# Shaping a nanobody against an anti-sigma factor antagonist

The target, an anti-sigma factor antagonist from Nonomuraea: MAMLETVPAGRAGPSAPTIVHLSGEIDILTSKALRIQLLDALRSCTNTLIIDLSQVSFCDASGLTILIGIQNRARAMGIVLALTEPRPYMSRLLHITGLNRSFAMAT

The starting nanobody: QVQLVESGGGLVQPGGSLRLSCAASRSLSGVIVAGWYRQAPGKERESVASHYGDGFTRYADSVKGRFTISRDNAKNTVYLQMNSLKPEDTAVYYCTTLNSGDTDLSWGQGTQVTVSS

A model of the two together, with the target as the first chain:
């Protein structure tokens, strides 16, 4: 089961980052809804979108397309996309695909 | 653009085995993940197995220990070895690939696997 929670934390004006919290499994069943929600977050974002991966337990190839697509869209909009707190599985996935070099990481 | 053609599906009895093949039209060397999905009648498409560039693999819990994904870069082919087949494995199986930079999966047209006593 996968859930996306878009809870704005740290929004305190135009320059504050927008933070979205993902949870569960990111797969073909959840990817379409997730893509729409992340695009909506980008549209309301000023400078930086941070994706919190701390509660993400699984990501298949369909899920990777979401991250790549959002990164491409953010870049086109001049918005910095950053990932934070990937679990070991997700960290390994980013490394073996080479995507760890494509995303900024927030601490 | 990669074109993918699956083969090796068919009718098999429970407990039997099948090996699916997915021939790619271009080199797999740029593929960051290759995978198999399946769709049973009346159900949504689901991930079955994934194979990453470094050899790491991932399986759905329902097939773990019975199915093995592999790829042969020299032949530009991805395989799914399916052992101990059950009626619930009946589905159309789709091969997929994702290249770095792509925002959508490349999909084959699918091959039917039917497991029936």

The site includes a target helix running through Tyr89 to Thr97, a helical stretch from Ala61 to Asn72, and loops around Ile28 and Asp60. The nanobody meets it with its framework and all three binding loops, CDR1 to CDR3. The structures and every shift in binding are computed, and none has been checked by experiment.

Numbering is sequential along each chain, not by an antibody scheme. Below, residues belong to the binder unless assigned to the target. Each mutant is made from and compared with the reference, the best design so far.

## CDR2 and the helix bearing target Arg92

Asp54 forms a salt bridge with target Arg92 and rests against target Ile96, while Asp104 only grazes the target. What follows from asparagine in place of Asp54 and glycine in place of Asp104?

Result: The mutant is predicted to bind more weakly. Asn54 keeps no steady contact, so losing the charge pair is a plausible cause, though glycine may also loosen CDR3.

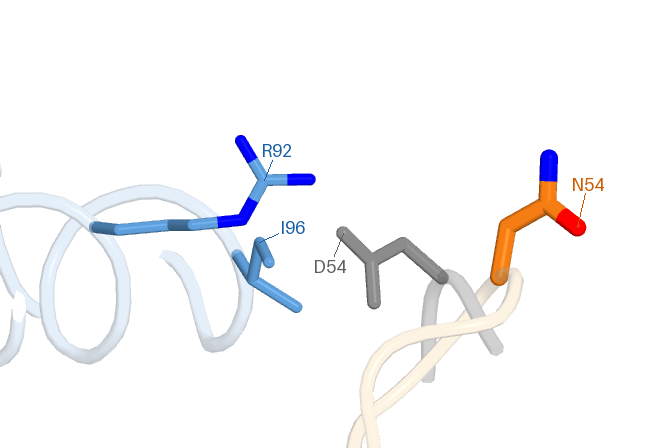
Asparagine in place of Asp54 near target Arg92 and Ile96, with the old side chain gray, the new one orange and target residues blue. Dashes in these pictures mark polar contacts in a single prediction; the text goes by what most predictions agree on, which may be fewer bonds.

Ile32 touches target Thr97, Tyr52 covers target Leu93, Ile96 and Thr97, and Thr103 meets target Ile68 and Gly69. What about threonine in place of Ile32, tryptophan in place of Tyr52 and methionine in place of Thr103?

Result: The modelled interface deteriorates sharply. No reliable binding arrangement emerges, so contacts cannot tell us why.

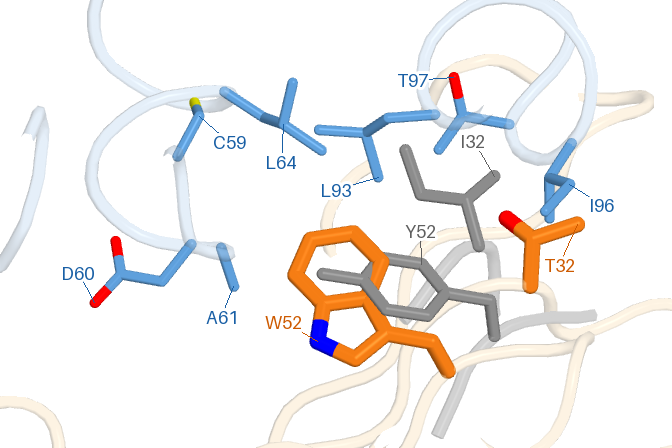
Tryptophan in place of Tyr52 and threonine in place of Ile32, near target Leu93, Ile96 and Thr97.

Arg58 leans on target Phe58, and Asp104 skims target Arg35 and Thr65. How do lysine in place of Arg58 and glutamate in place of Asp104 fare?

Result: Predicted binding is essentially unchanged, and the starting design remains the reference. Lys58 reaches target Phe58 and Tyr89. Both replacements preserve charge, which may explain the tolerance.

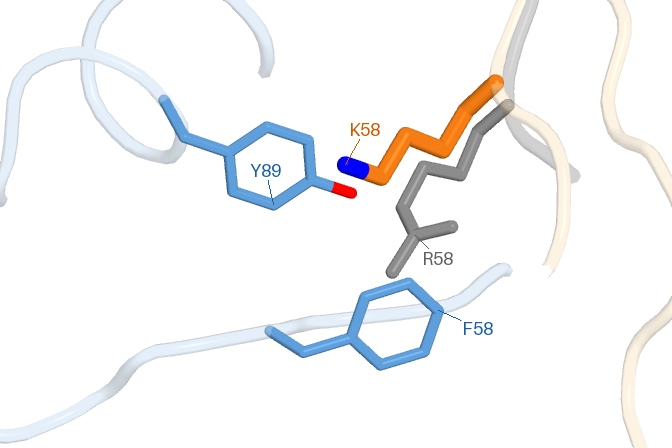
Lysine in place of Arg58, beside target Phe58 and Tyr89.

## CDR3 and the surface around target Ile68

Val33 sits against target Ala61, Arg58 against target Phe58, and Thr103 against target Ile68 and Gly69. What happens with arginine in place of Val33, tyrosine in place of Arg58 and asparagine in place of Thr103?

Result: The combination is predicted to diminish binding greatly. The nanobody cannot be placed with confidence; perhaps a long, charged arginine fits poorly against target Ala61.

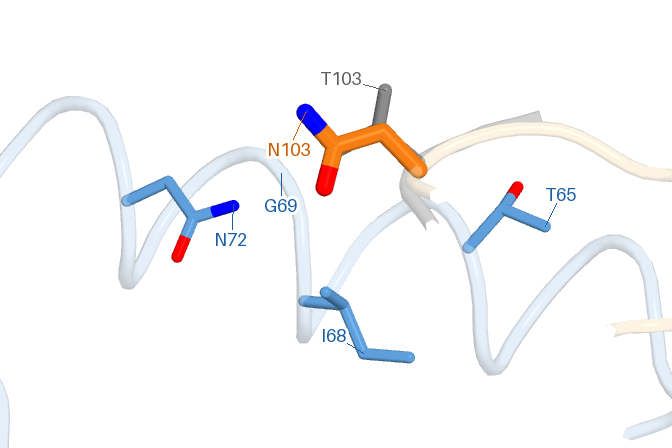
Asparagine in place of Thr103, overlaid on the reference pose near target Ile68 and Gly69.

Asp102 brushes target Ile68, which Thr103 contacts more fully. How does this patch take isoleucine in place of Asp102 and tyrosine in place of Thr103?

Result: Much weaker binding is predicted, with no dependable pose. Adding hydrophobic bulk near a hydrophobic target residue is apparently not enough.

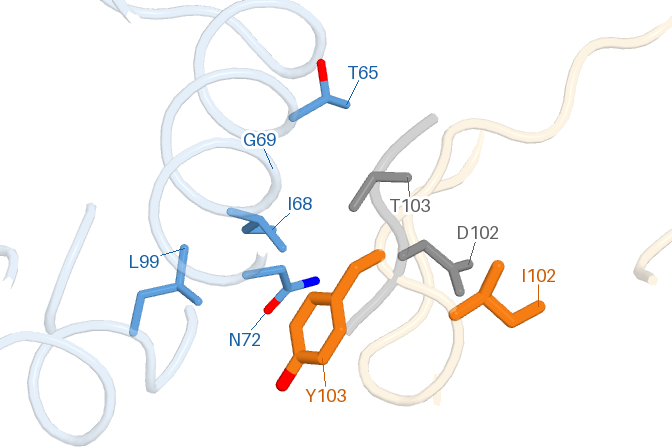
Tyrosine in place of Thr103 and isoleucine in place of Asp102, overlaid on the reference pose near target Ile68 and Asn72.

Gly55 has no steady partner, and Thr103 still lies on target Ile68 and Gly69. What comes of aspartate in place of Gly55 and alanine in place of Thr103?

Result: The modelled interface improves, and this mutant becomes the reference. Both new residues touch the target only lightly, but Tyr52 gains a hydrogen bond to the backbone of target Cys59 and trades target Ile96 for Leu64. The nanobody may be settling differently, though neither replacement can take sole credit.

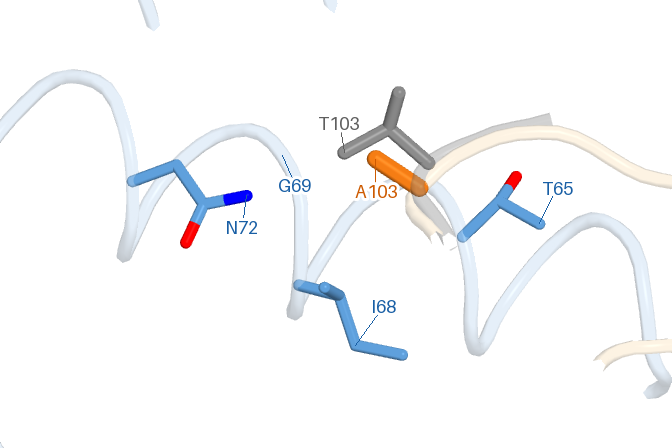
Alanine in place of Thr103, near target Thr65, Ile68, Gly69 and Asn72.

## Between the target's helices

Ser50 grazes target Asp60, Asp55 grazes target Arg92 and Ile96, and Leu105 covers target Ala61, Ser62 and Thr65. What do arginine in place of Ser50, threonine in place of Asp55 and serine in place of Leu105 do?

Result: They are predicted to diminish binding severely, leaving the pose uncertain. One possible reason is that small, polar serine cannot replace leucine's hydrophobic cover.

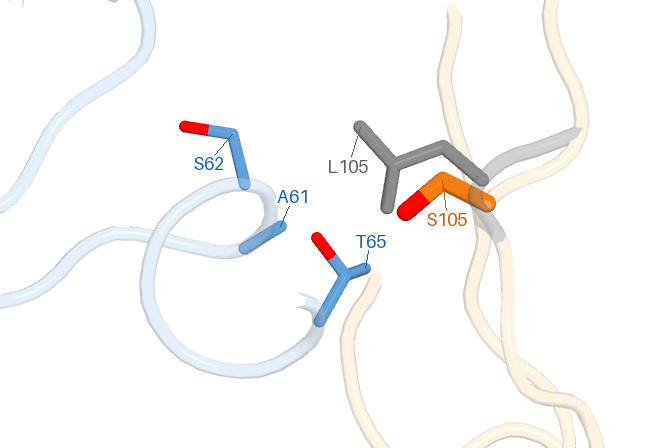
Serine in place of Leu105, overlaid on the reference pose near target Ala61, Ser62 and Thr65.

Tyr52 bonds to target Cys59 and touches target Leu64, Leu93 and Thr97; Arg58 now meets target Phe58 and Tyr89; Leu105 lies by target Ala61. What about arginine in place of Tyr52, alanine in place of Arg58 and isoleucine in place of Leu105?

Result: The modelled interface deteriorates badly, and no trustworthy complex emerges. A charge among the target's leucines is probably costly, as may be shortening position 58.

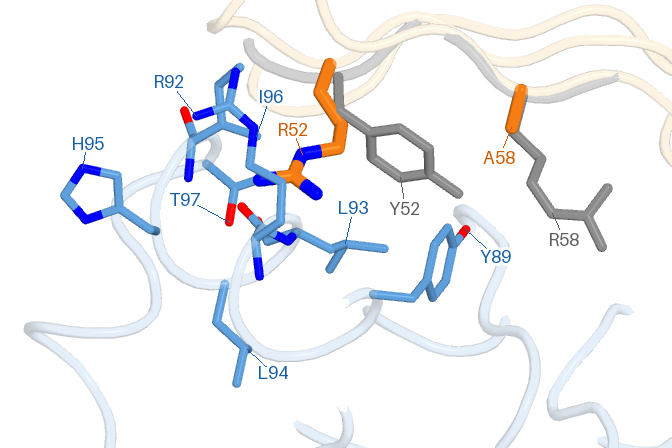
Arginine in place of Tyr52 and alanine in place of Arg58, overlaid on the reference pose near target Tyr89, Leu93 and Ile96.

Gly53 skims target Ile96, while Asp102 and Ala103 both skim target Ile68. How do phenylalanine in place of Gly53, serine in place of Asp102 and asparagine in place of Ala103 fare?

Result: This mutant is predicted to bind far more weakly. Asn103 presses on target Ile68 and Gly69, but Phe53 adds little and Tyr52 loses target Cys59 and Leu64. Closer packing in one loop may displace another.

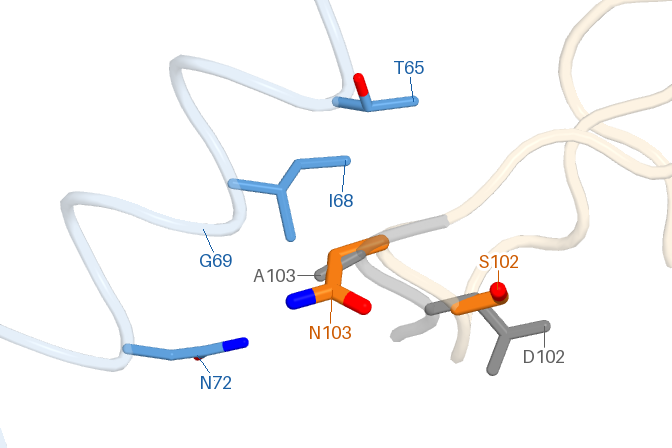
Asparagine in place of Ala103 and serine in place of Asp102, near target Ile68 and Gly69.

Tyr52 hydrogen-bonds to target Cys59, its ring among target Leu64, Leu93 and Thr97, and Gly53 brushes target Ile96. What follows from phenylalanine in place of Tyr52 and serine in place of Gly53?

Result: The pair is predicted to boost binding and is carried forward. Phe52 keeps target Leu93, Ser53 remains marginal, the Asp55 backbone hydrogen-bonds to target Arg92, and Leu98 gains target Leu64. The ring at position 52 seems to matter more than its hydroxyl.

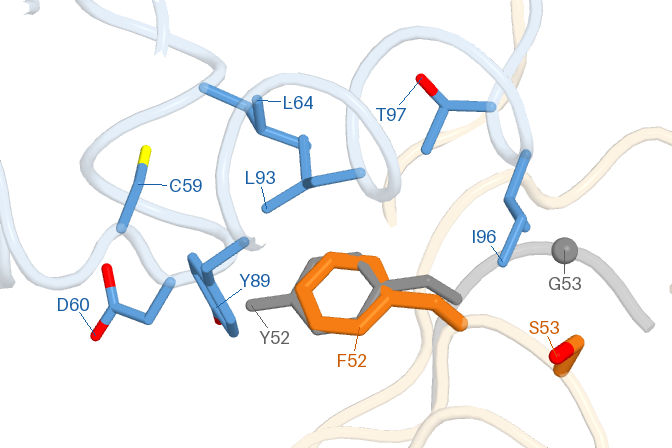
Phenylalanine in place of Tyr52 and serine in place of Gly53, near target Cys59, Leu93 and Ile96.

## CDR1 beside target Thr97 and Leu99

Ile32 rests on target Thr97 and Leu99, Ser50 grazes target Asp60 and Ala61, and Asn99 has no steady contact. What happens with methionine in place of Ile32, asparagine in place of Ser50 and tyrosine in place of Asn99?

Result: The mutant is predicted to bind more tightly and becomes the reference. Met32 keeps the same partners, and Tyr99 finds none. Asn50 meets target Asp60 and hydrogen-bonds to the backbone of target Ala61, so its longer polar side chain is a likely contributor, though untested alone.

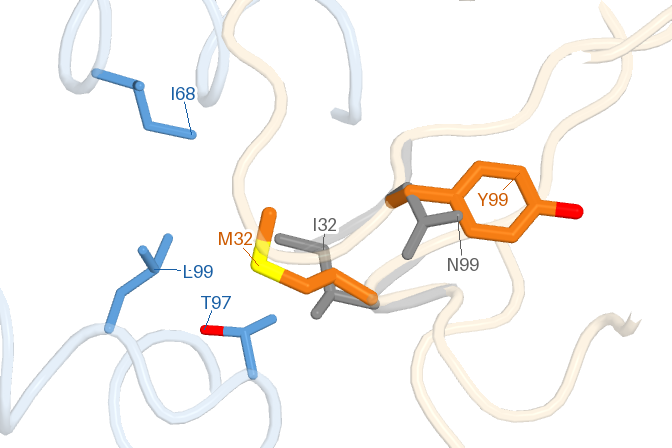
Methionine in place of Ile32 and tyrosine in place of Asn99, with target Ile68, Thr97 and Leu99.

Met32 touches target Thr97 and Leu99, Asp55 bonds to target Arg92, and Ala103 skims the helix around target Ile68. What about isoleucine in place of Met32, glycine in place of Asp55 and serine in place of Ala103?

Result: The modelled interface deteriorates markedly. Ile32 misses target Leu99, Gly55 loses the hydrogen bond, and Asn50, Phe56 and Arg58 each shed packing. Asp54 regains its salt bridge, apparently without compensating.

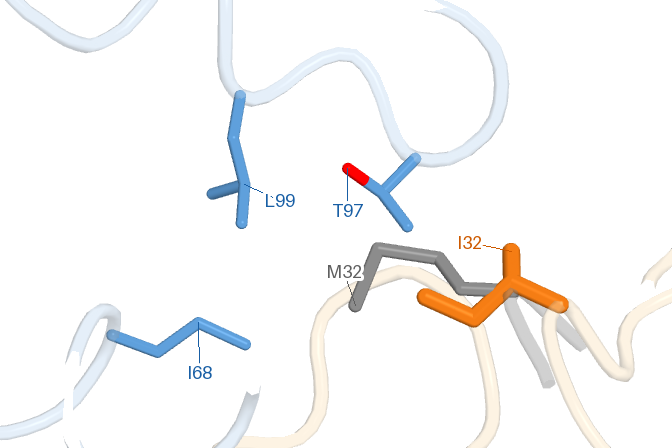
Isoleucine in place of Met32, near target Ile68, Thr97 and Leu99.

## CDR2 around target Phe58, Asp60 and Tyr89

Phe52 lies on target Leu93 and Thr97, and Arg58 on target Phe58 and Tyr89. What do histidine in place of Phe52 and valine in place of Arg58 do?

Result: They are predicted to diminish binding strongly, and the pose is unresolved. Histidine may be too polar for this patch, and valine too short to span the target's rings.

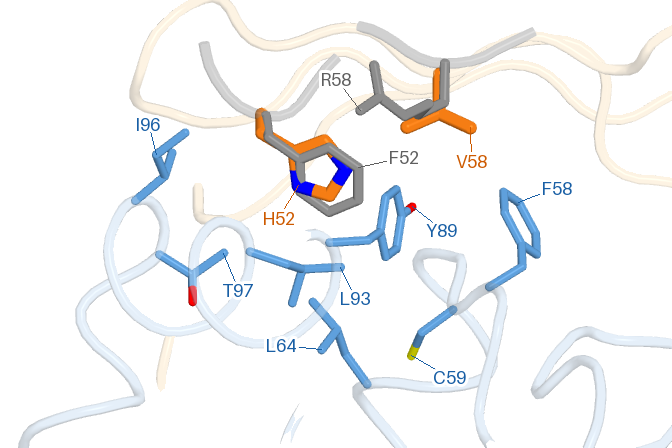
Histidine in place of Phe52 and valine in place of Arg58, overlaid on the reference pose near target Phe58, Tyr89 and Leu93.

Asp55 holds target Arg92, Arg58 spans those same rings, and Leu105 covers target Ala61, Ser62 and Thr65. How do lysine in place of Asp55, leucine in place of Arg58 and alanine in place of Leu105 fare?

Result: Far weaker binding is predicted. Leu58 keeps both aromatic partners, but Lys55 has no steady contact, Ala105 only brushes target Thr65, and Asn50 loses its hold. Lost packing at 105 and repulsion between Lys55 and target Arg92 are both plausible causes.

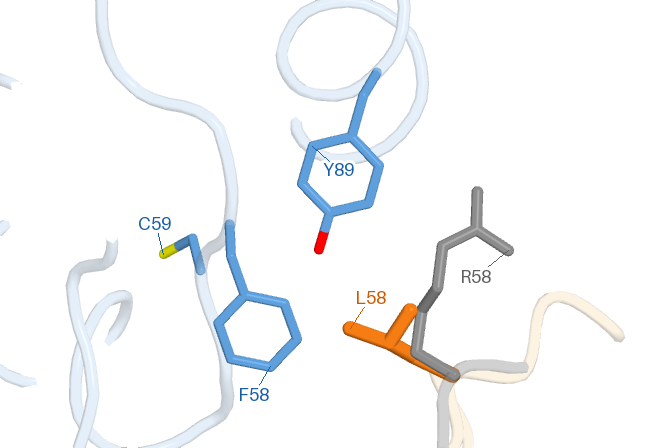
Leucine in place of Arg58, beside target Phe58, Cys59 and Tyr89.

Phe52 contacts target Leu93 and Thr97, Arg58 contacts target Phe58 and Tyr89, and Ala103 grazes target Ile68. What comes of tyrosine in place of Phe52, asparagine in place of Arg58 and tyrosine in place of Ala103?

Result: The modelled interface deteriorates. Yet Tyr52 and Asn58 hydrogen-bond to the backbone of target Cys59, Asn58 also bonds to target Tyr89, and Tyr103 rests on target Ile68 and Asn72. These added contacts do not explain the decline.

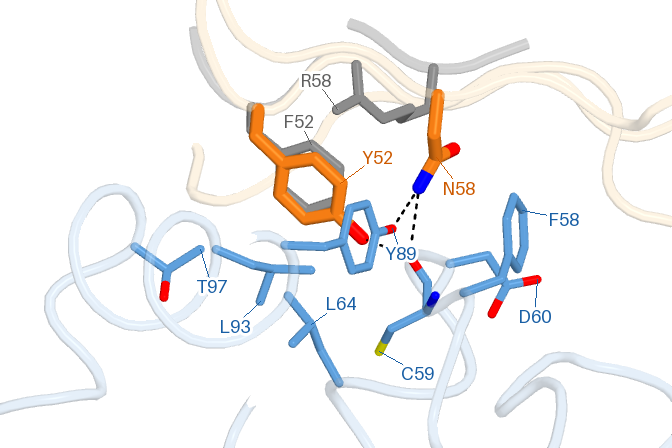
Tyrosine in place of Phe52 and asparagine in place of Arg58, near target Phe58, Cys59 and Tyr89.

Val33 meets target Ala61, while Phe56 lies along target Tyr89, Arg92, Leu93 and Ile96. What happens with tyrosine in place of Val33 and lysine in place of Phe56?

Result: The mutant is predicted to bind much more weakly and finds no convincing pose. Tyrosine may crowd target Ala61, while lysine would swap an aromatic face for positive charge beside target Arg92.

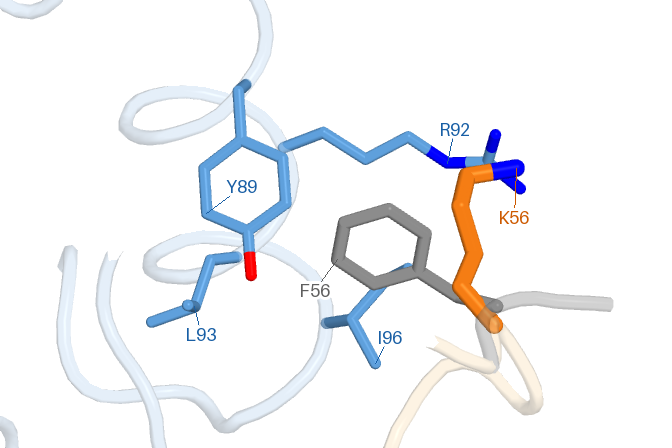
Lysine in place of Phe56, overlaid on the reference pose near target Tyr89, Arg92, Leu93 and Ile96.

Asn50 engages target Asp60 and Ala61, and the Asp55 backbone bonds to target Arg92. What follows from serine in place of Asn50 and glycine in place of Asp55?

Result: The modelled interface deteriorates steeply. Neither new residue holds a steady contact, although Phe52 and Asp54 now reach target Ile96. This suggests that Asn50, Asp55 or both help anchor CDR2.

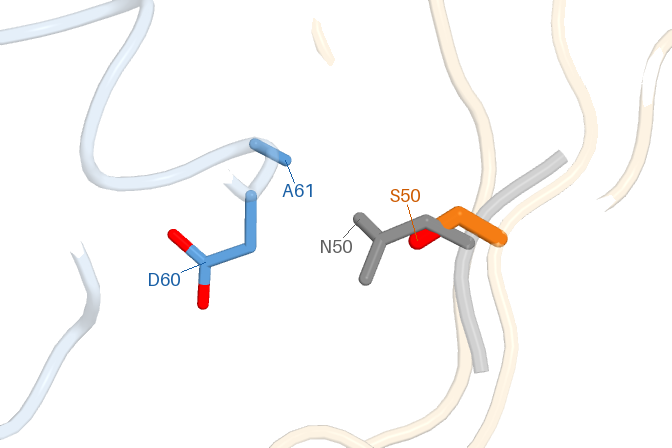
Serine in place of Asn50, near target Asp60 and Ala61.

## The whole interface

The best design overall: QVQLVESGGGLVQPGGSLRLSCAASRSLSGVMVAGWYRQAPGKERESVANHFSDDFTRYADSVKGRFTISRDNAKNTVYLQMNSLKPEDTAVYYCTTLYSGDADLSWGQGTQVTVSS

It carries Met32, Asn50, Phe52, Ser53, Asp55, Tyr99 and Ala103. Its interface is modelled with confidence, and it is predicted to bind far more tightly than the starting nanobody.

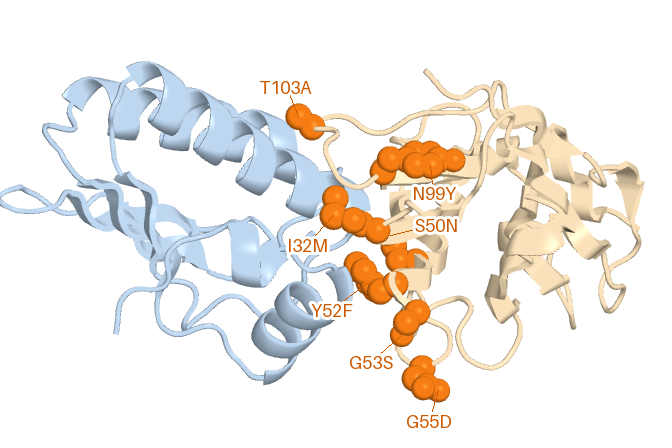
The final complex, with the target pale blue, the binder pale orange and side chains that differ from the start as orange spheres.

The predictions favor hydrophobic cover around target Leu93 and Thr97, from phenylalanines at 52 and 56 and methionine at 32. They also favor asparagine at 50, reaching the backbone of target Ala61, and aspartate at 55, whose backbone meets target Arg92. Arginine or lysine at 58 suits target Phe58 and Tyr89.

Along the helix bearing target Ala61, the favored side chains are aliphatic: Val33, Leu98, Leu105 and a small alanine at 103. Framework residues Tyr37, Glu44, Arg45 and Trp107, never varied, together hold target Ile28, Leu29, Asp60 and Ser62.

Because replacements always come in groups, lessons about single positions are inferences. With that caution, the predictions argue against bulk at 33 and 103, positive charge at 50, 52, 55 or 56, and shrinking Leu105, and they do not reward extra contacts for their own sake.